# Substitutions in a minibinder against TusD

The target was sulfurtransferase complex subunit TusD.

Target sequence: MKIGVMVLEGPYQHQAADSAYHFVKAALARGHEITGIFLFTDGVNLANRFISPPGERNLSEMYDELAGQGIDVVACTACAKFRGMKRDLAAANIRLSGLGSLAEMLQNSDRFVTFGD

Starting binder sequence: GGKTLVYEKTYEYEGKKYTVRIEKRALGSINLAIEEDEYPEVSVRAKNPEEVLKRMLKIIKDGIPLEVIKRIDWKEVREALLAAQ

Computed backbone of the complex, before any changes:
Amino acid sequence: MKIGVMVLEGPYQHQAADSAYHFVKAALARGHEITGIFLFTDGVNLANRFISPPGERNLSEMYDELAGQGIDVVACTACAKFRGMKRDLAAANIRLSGLGSLAEMLQNSDRFVTFGD
Amino acid sequence: GGKTLVYEKTYEYEGKKYTVRIEKRALGSINLAIEEDEYPEVSVRAKNPEEVLKRMLKIIKDGIPLEVIKRIDWKEVREALLAAQ
Repeated sequence: MKIGVMVLEGPYQHQAADSAYHFVKAALARGHEITGIFLFTDGVNLANRFISPPGERNLSEMYDELAGQGIDVVACTACAKFRGMKRDLAAANIRLSGLGSLAEMLQNSDRFVTFGD
Repeated sequence: GGKTLVYEKTYEYEGKKYTVRIEKRALGSINLAIEEDEYPEVSVRAKNPEEVLKRMLKIIKDGIPLEVIKRIDWKEVREALLAAQ
């Protein structure tokens, strides 16, 4: 099964980022394909490599690790503009792109699951 | 780390800076982005250079002004994508 994922909440707000991460790992373990993870609204902060609070799991590193494994992790550039998140703040393997990339991800997915809100 | 800049060219239009940027990534993928004032308005990442170009041309009009699209040297971009392979 081809599954796309959207994350609407940033790190350390609620459980959305953790839930989405766990869902992706479980889906891969069951032999599903993850077409991508789209970070939208506050979720774009998961791409910010400088959000690294002491004593907490580093969620941006966890998402960057997923991207480094070949999963298409995309942060919405319009949302990034509202948050001052320029290219250089983004984790190494996460790309910034617009809603055209979301549309492409939706088109390639059998299921599309949203975490947060 | 793990990325190499292969191509970069900047155009100015209506007071904004548009930068075409191609990077080779560690897993053999190629990233093509078109940035507006350091924000990647559109980007595509794939291993196949022709796929990168085809996908970019499908989505570019939703994020980049037509006058900028017309100024981009697409032959030069294609050659850079192939060289990044």

All structures and outcomes described here were predicted by computation, and none was measured experimentally.

## 1. S43->Q

With S43->Q in strand 4 of the binder, the modelled interaction got weaker. The serine had hydrogen-bonded with a target strand, reaching R95 and S97 through its backbone, and R95 and the L96 backbone through its hydroxyl. The candidate could not be placed reliably on the target, perhaps because glutamine was too long for this close pairing. The starting design remained the baseline.

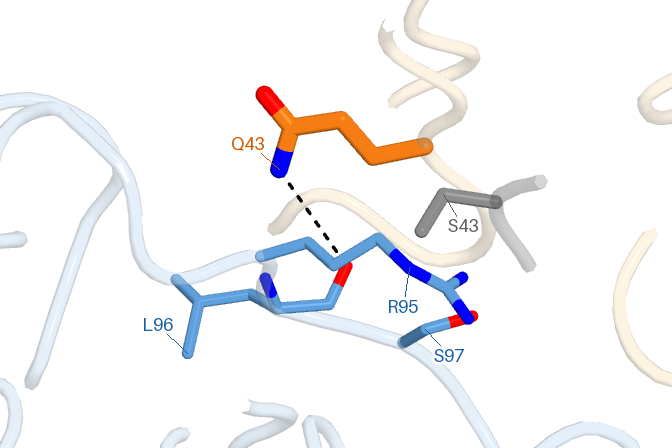
S43->Q beside target R95, L96 and S97, with the old side chain in gray, the new one in orange and target residues in blue. In every panel, a dashed line is a polar contact in that particular model; some don't hold up in repeat predictions, and the text doesn't count them.

## 2. L27->H, S43->L, R55->Q

Combining L27->H, S43->L and R55->Q was predicted to impair binding. Binder L27 had only grazed target G68, Q69 and G70, but the other substitutions removed the S43 hydroxyl and the charge that paired helix 1 with target E104. No dependable binding mode emerged, and the individual effects could not be separated.

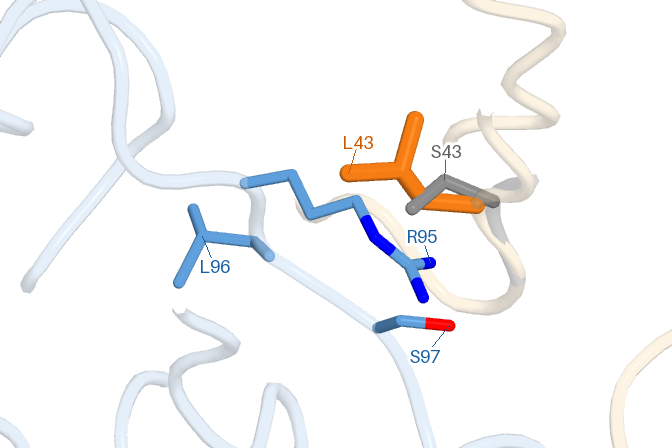
S43->L overlaid on the baseline pose, near target R95, L96 and S97.

## 3. V42->A

V42->A came out ahead in the prediction and became the baseline. In strand 4, valine had made only marginal contact with target S97 and G98, and alanine merely brushed S97. Elsewhere, binder E38 gained packing against target K86. The smaller side chain may have let the strand settle better, although its own contacts did not explain the gain.

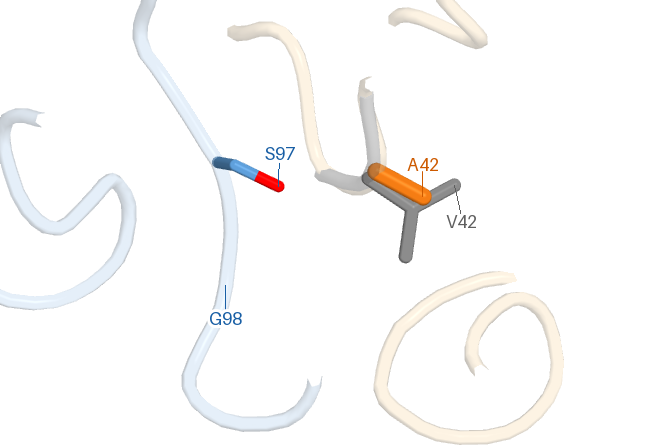
V42->A with target S97 and G98.

## 4. V44->Q, R55->Y, D62->S

The modelled interface deteriorated sharply with V44->Q, R55->Y and D62->S. Binder V44 and D62 had lain at the fringe of target R95 and G100, respectively, whereas R55 had rested against target E104 in a salt bridge. Tyrosine cannot supply that charge, which was one possible reason why the candidate lacked a well-defined position.

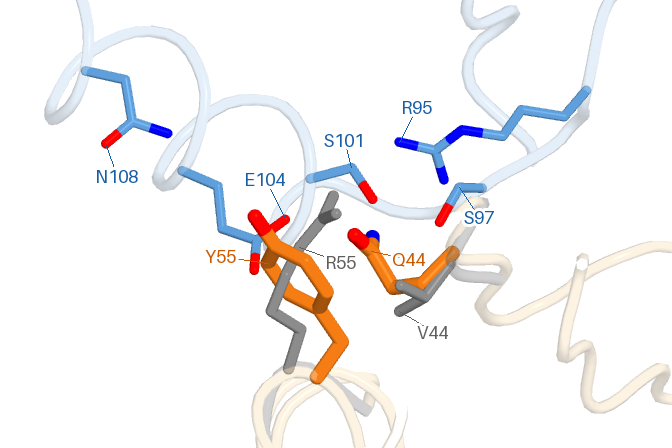
R55->Y and V44->Q superimposed on the baseline pose, with target R95, S97, S101, E104 and N108.

## 5. D37->E

On its own, D37->E was expected to reduce affinity greatly. The aspartate, in a binder loop, had no persistent contact with the target, and glutamate, with the same charge and an extra methylene, only just reached target K86. The contacts did not account for so large an effect.

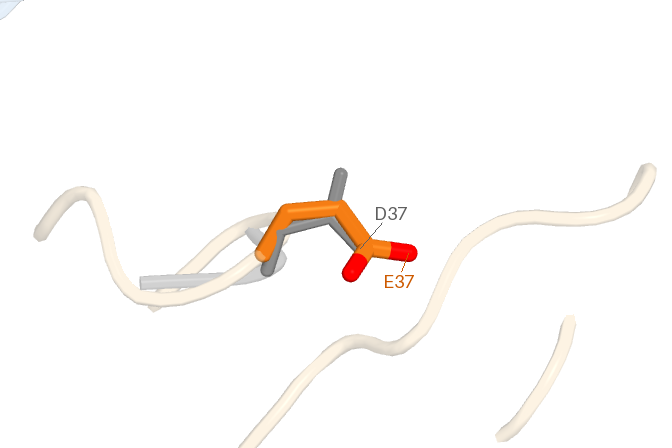
D37->E, with no target residue near enough to be drawn.

## 6. Y39->G, P40->V, S43->V

The candidate carrying Y39->G, P40->V and S43->V fell far behind in the prediction. In strand 4, Y39 had lain against target K81, M85 and K86, and P40 against target R87 and L96. Both rings disappeared along with the S43 hydroxyl, and the bound arrangement became uncertain. Lost packing, lost hydrogen bonding and a more flexible backbone could each have contributed.

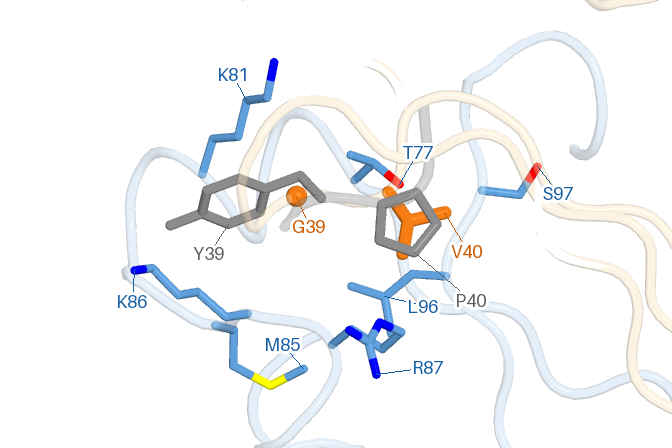
Y39->G and P40->V mapped onto the baseline pose, among target residues including K81, M85, K86, R87 and L96.

## 7. E35->I, Y39->G, P40->V

Together, E35->I, Y39->G and P40->V made the modelled interaction much weaker. Binder S43 was intact this time, yet the candidate again found no reliable placement. Besides the tyrosine and proline rings, it lacked the strand 3 carboxylate that had formed a salt bridge with target R87, a role that nonpolar isoleucine cannot fill.

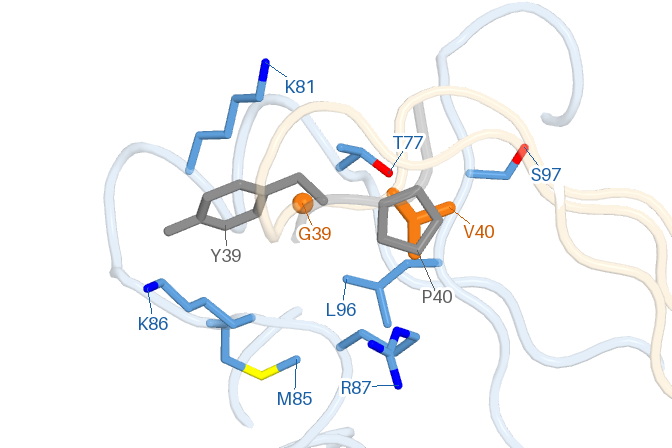
Y39->G and P40->V overlaid on the baseline pose, with target residues including T77, K81, M85, R87 and L96.

## 8. N31->A, Y39->W, E41->T

A large loss of affinity was predicted for N31->A, Y39->W and E41->T. Binder N31 had only skimmed target R95, but Y39 and E41 had both engaged target K81, by packing and by a salt bridge, respectively. Threonine removed the charge, and tryptophan may have been too bulky for the tyrosine's site. The complex was too uncertain to distinguish these explanations.

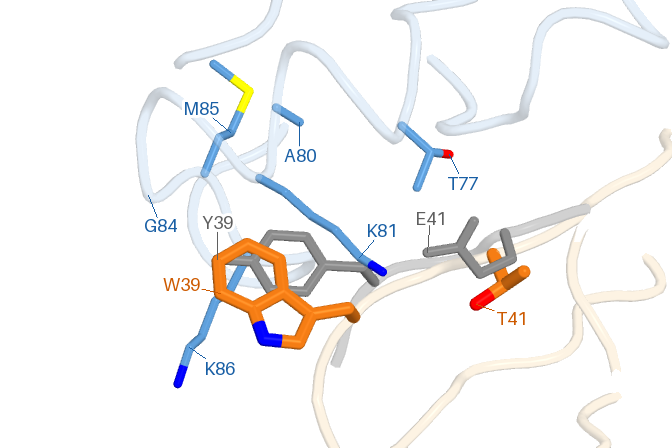
Y39->W and E41->T with target T77, A80, K81, G84, M85 and K86.

## 9. E35->Q

The single substitution E35->Q was predicted to impair binding severely. Binder E35 had lain alongside target R87 and paired with its positive charge. Glutamine is nearly the same size but neutral, and with it the binder had no convincing docked position. This suggested that the negative charge mattered here, and that shape alone was insufficient.

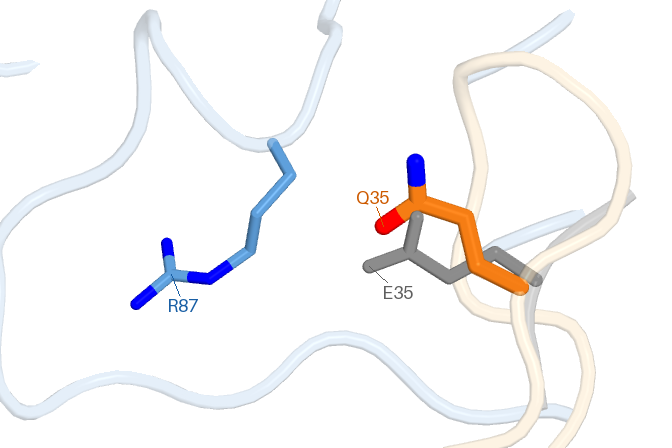
E35->Q next to target R87.

## 10. L27->N, D37->E, A46->S

The modelled interface improved with L27->N, D37->E and A46->S, and all three joined V42->A in the baseline. Binder loop position 27 gave up a faint contact with target G68, and none of the new residues touched the target consistently. Elsewhere, binder R21 gained packing against target R87, but the contacts offered little further explanation. D37->E had been strongly unfavorable alone, so its effect apparently depended on the accompanying substitutions.

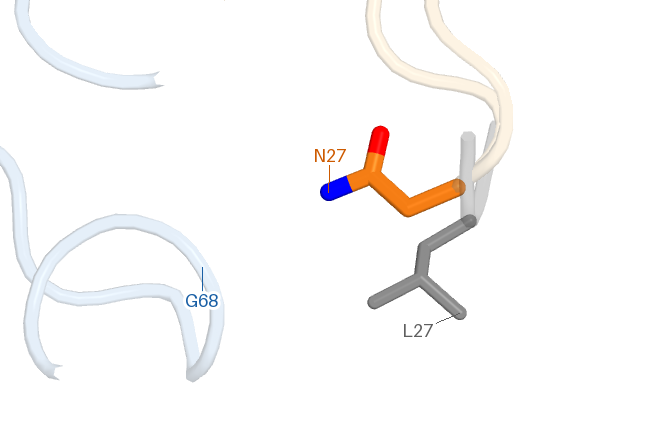
L27->N near target G68.

## 11. E41->H, S43->H, R45->L

Introducing E41->H, S43->H and R45->L left the modelled interaction far weaker. The original residues had lined the target-facing stretch of strand 4: E41 formed a salt bridge with target K81, S43 bonded to the target strand, and R45 lay against target R95 while hydrogen-bonding to the backbone of target A92 and N93. No trustworthy pose was obtained, plausibly because the histidine rings and nonpolar leucine could not reproduce this polar network.

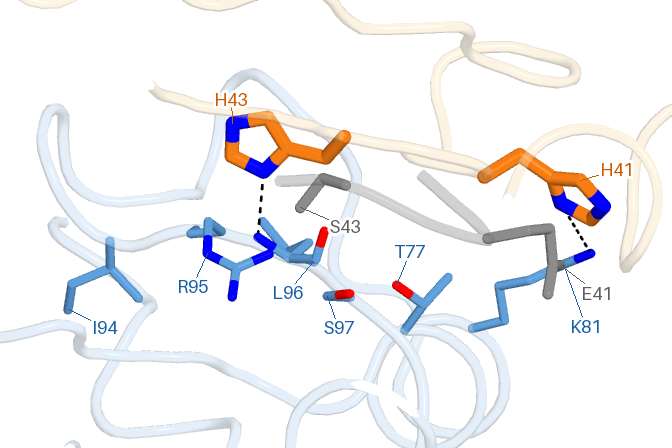
S43->H and E41->H with target T77, K81 and I94 through S97.

## 12. N31->Q, I60->A, D62->E

N31->Q, I60->A and D62->E were jointly expected to enhance affinity and were carried into the baseline. Binder position 31 stayed in marginal contact with target R95, and position 60 in helix 1 had no lasting target contact before or after. The longer E62 rested against target G100, which aspartate had scarcely reached.

Binder K58 gained a hydrogen bond to target Q107. Binder E38 gained packing with target R87 but lost its salt bridge to K86, and binder R25 lost a hydrogen bond to target N93. Closer engagement around the end of helix 1 may have outweighed these losses, although no single substitution could be credited.

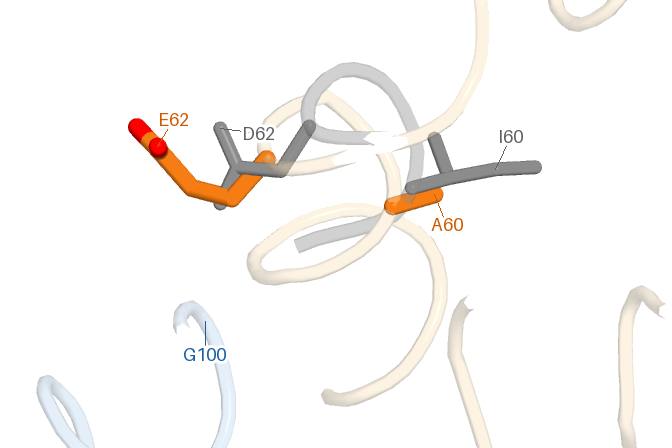
D62->E and I60->A with target G100.

## 13. E35->D, P40->N, R55->Y

With E35->D, P40->N and R55->Y, the candidate came out far behind in the prediction. Many contacts survived: binder D35 kept the salt bridge to target R87, and N40 retained proline's contacts with target T77, R87 and L96. However, Y55 hardly reached target E104, binder E41 lost its backbone hydrogen bond with target G98, and binder E38 no longer lay against R87.

New contacts, including a salt bridge from binder K58 to target E104, did not compensate. Looser backbone pairing was a possible cause, but it could not be traced to one substitution.

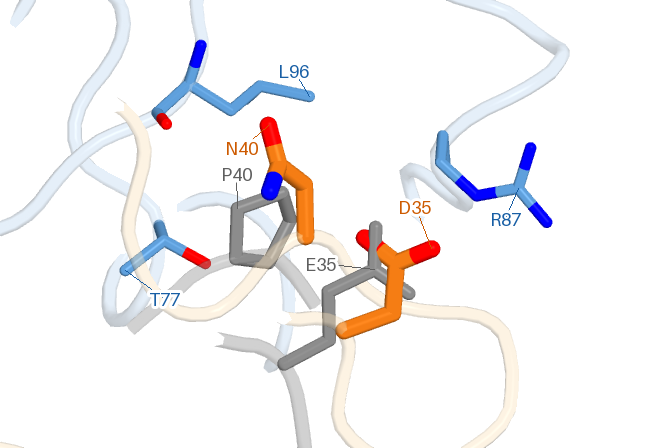
P40->N and E35->D beside target T77, R87 and L96.

## 14. E38->Q, I59->Q, E62->N

Predicted binding was essentially unchanged by E38->Q, I59->Q and E62->N, so the baseline was retained. In the binder loop, Q38 replaced a like-charge approach to target D88 with hydrogen bonds and kept its backbone pairing with target R87. In helix 1, Q59 stayed against target G100 and added hydrogen bonds to S101 and E104.

Conversely, binder N62 lost contact with G100, and the contacts of binder Y39, P40 and K58 with target M85, R87 and Q107, respectively, disappeared. Gains and losses appeared to cancel.

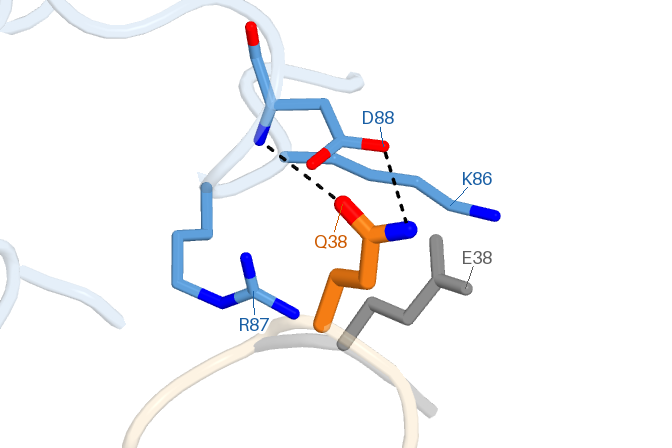
E38->Q with target K86, R87 and D88.

## 15. P40->Q, R45->Q, R55->Y

The combination of P40->Q, R45->Q and R55->Y caused the modelled interface to deteriorate markedly. Binder Q40 added a hydrogen bond to the backbone of target L96 but lacked proline's packing against target R87, which also lost packing from binder R21 and E38. The shorter Q45 no longer bonded to the backbone of target A92 and N93, and Y55 gave up the salt bridge to target E104. The decline could have reflected losses at several of these sites.

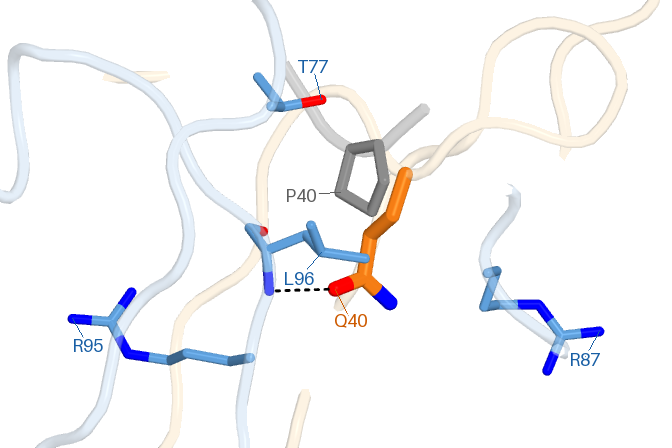
P40->Q among target T77, R87, R95 and L96.

## 16. E36->N, Y39->G, R55->Q

E36->N, Y39->G and R55->Q were expected to reduce affinity substantially. The neutral amides removed the charges that had linked binder E36 to target K81 and binder R55 to target E104. Glycine eliminated a ring that had covered target A80, K81, G84, M85 and K86. The candidate's position on the target was unresolved, consistent with a combined loss of charge pairing and packing.

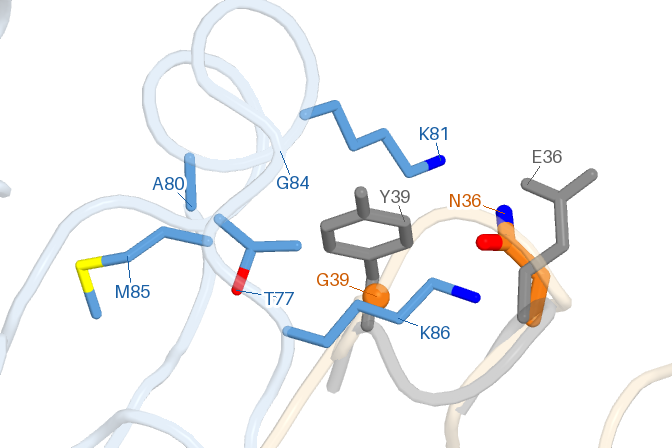
Y39->G and E36->N superimposed on the baseline pose, with target T77, A80, K81, G84, M85 and K86.

## 17. E38->G, S43->T, R55->M

The modelled interaction got much weaker with E38->G, S43->T and R55->M. Binder T43 preserved serine's hydrogen bonds and added another to target S97. By contrast, G38 lost the loop's packing against target K86 and R87 and its backbone pairing with R87, while M55 touched target E104 without a salt bridge, although binder K58 formed one instead. A loosened loop was a plausible contributor, but a cost from the other substitutions could not be excluded.

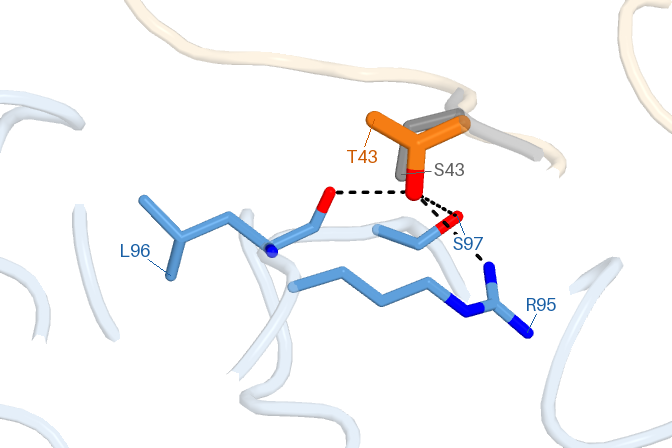
S43->T beside target R95, L96 and S97.

## Final design and interface preferences

Candidate 12 was the best design overall and came out far ahead of the starting binder in the prediction, with a confidently modelled interface. It carried L27->N, N31->Q, D37->E, V42->A, A46->S, I60->A and D62->E.

Final binder sequence: GGKTLVYEKTYEYEGKKYTVRIEKRANGSIQLAIEEEEYPEASVRSKNPEEVLKRMLKIAKEGIPLEVIKRIDWKEVREALLAAQ

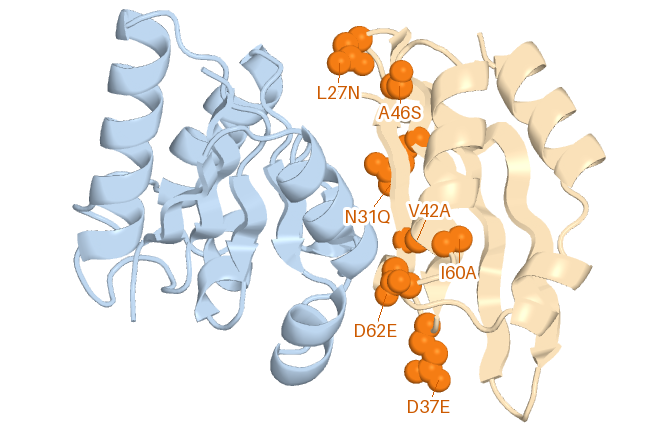
The whole final complex, with the target in pale blue, the binder in pale orange and side chains that differ from the start as orange spheres.

The predictions favored a binder that kept strand 4 paired with the target segment from R95 to G98 and presented acidic side chains to the neighboring basic residues. Single substitutions gave the clearest support for a negative charge at binder position 35, facing target R87, for serine over the longer glutamine at position 43, and for alanine over valine at position 42.

Evidence for the other positions came from combined substitutions and was less specific. The favored binders retained tyrosine at position 39 against the target surface from A80 to K86, proline at position 40 against target R87 and L96, and acidic E36 and E41 beside target K81. They also kept the long, basic R45 and R55, which reached the target backbone near N93 and the side chain of target E104, respectively. Binder position 38 accommodated glutamate or glutamine, both of which preserved backbone pairing with target R87, while binder K58, I59 and E62 extended the interface to target Q107 and G100.

The predictions disfavored neutralizing E35 and placing bulky residues at position 43, as well as combinations that put glycine at position 38 or 39 or replaced P40 or R55. Added hydrogen bonds did not by themselves ensure a gain. Every predicted improvement came from substitutions at positions that had little or no target contact, with the central contact residues left intact, although D37->E showed that even a peripheral substitution could be costly in one sequence and tolerated in another.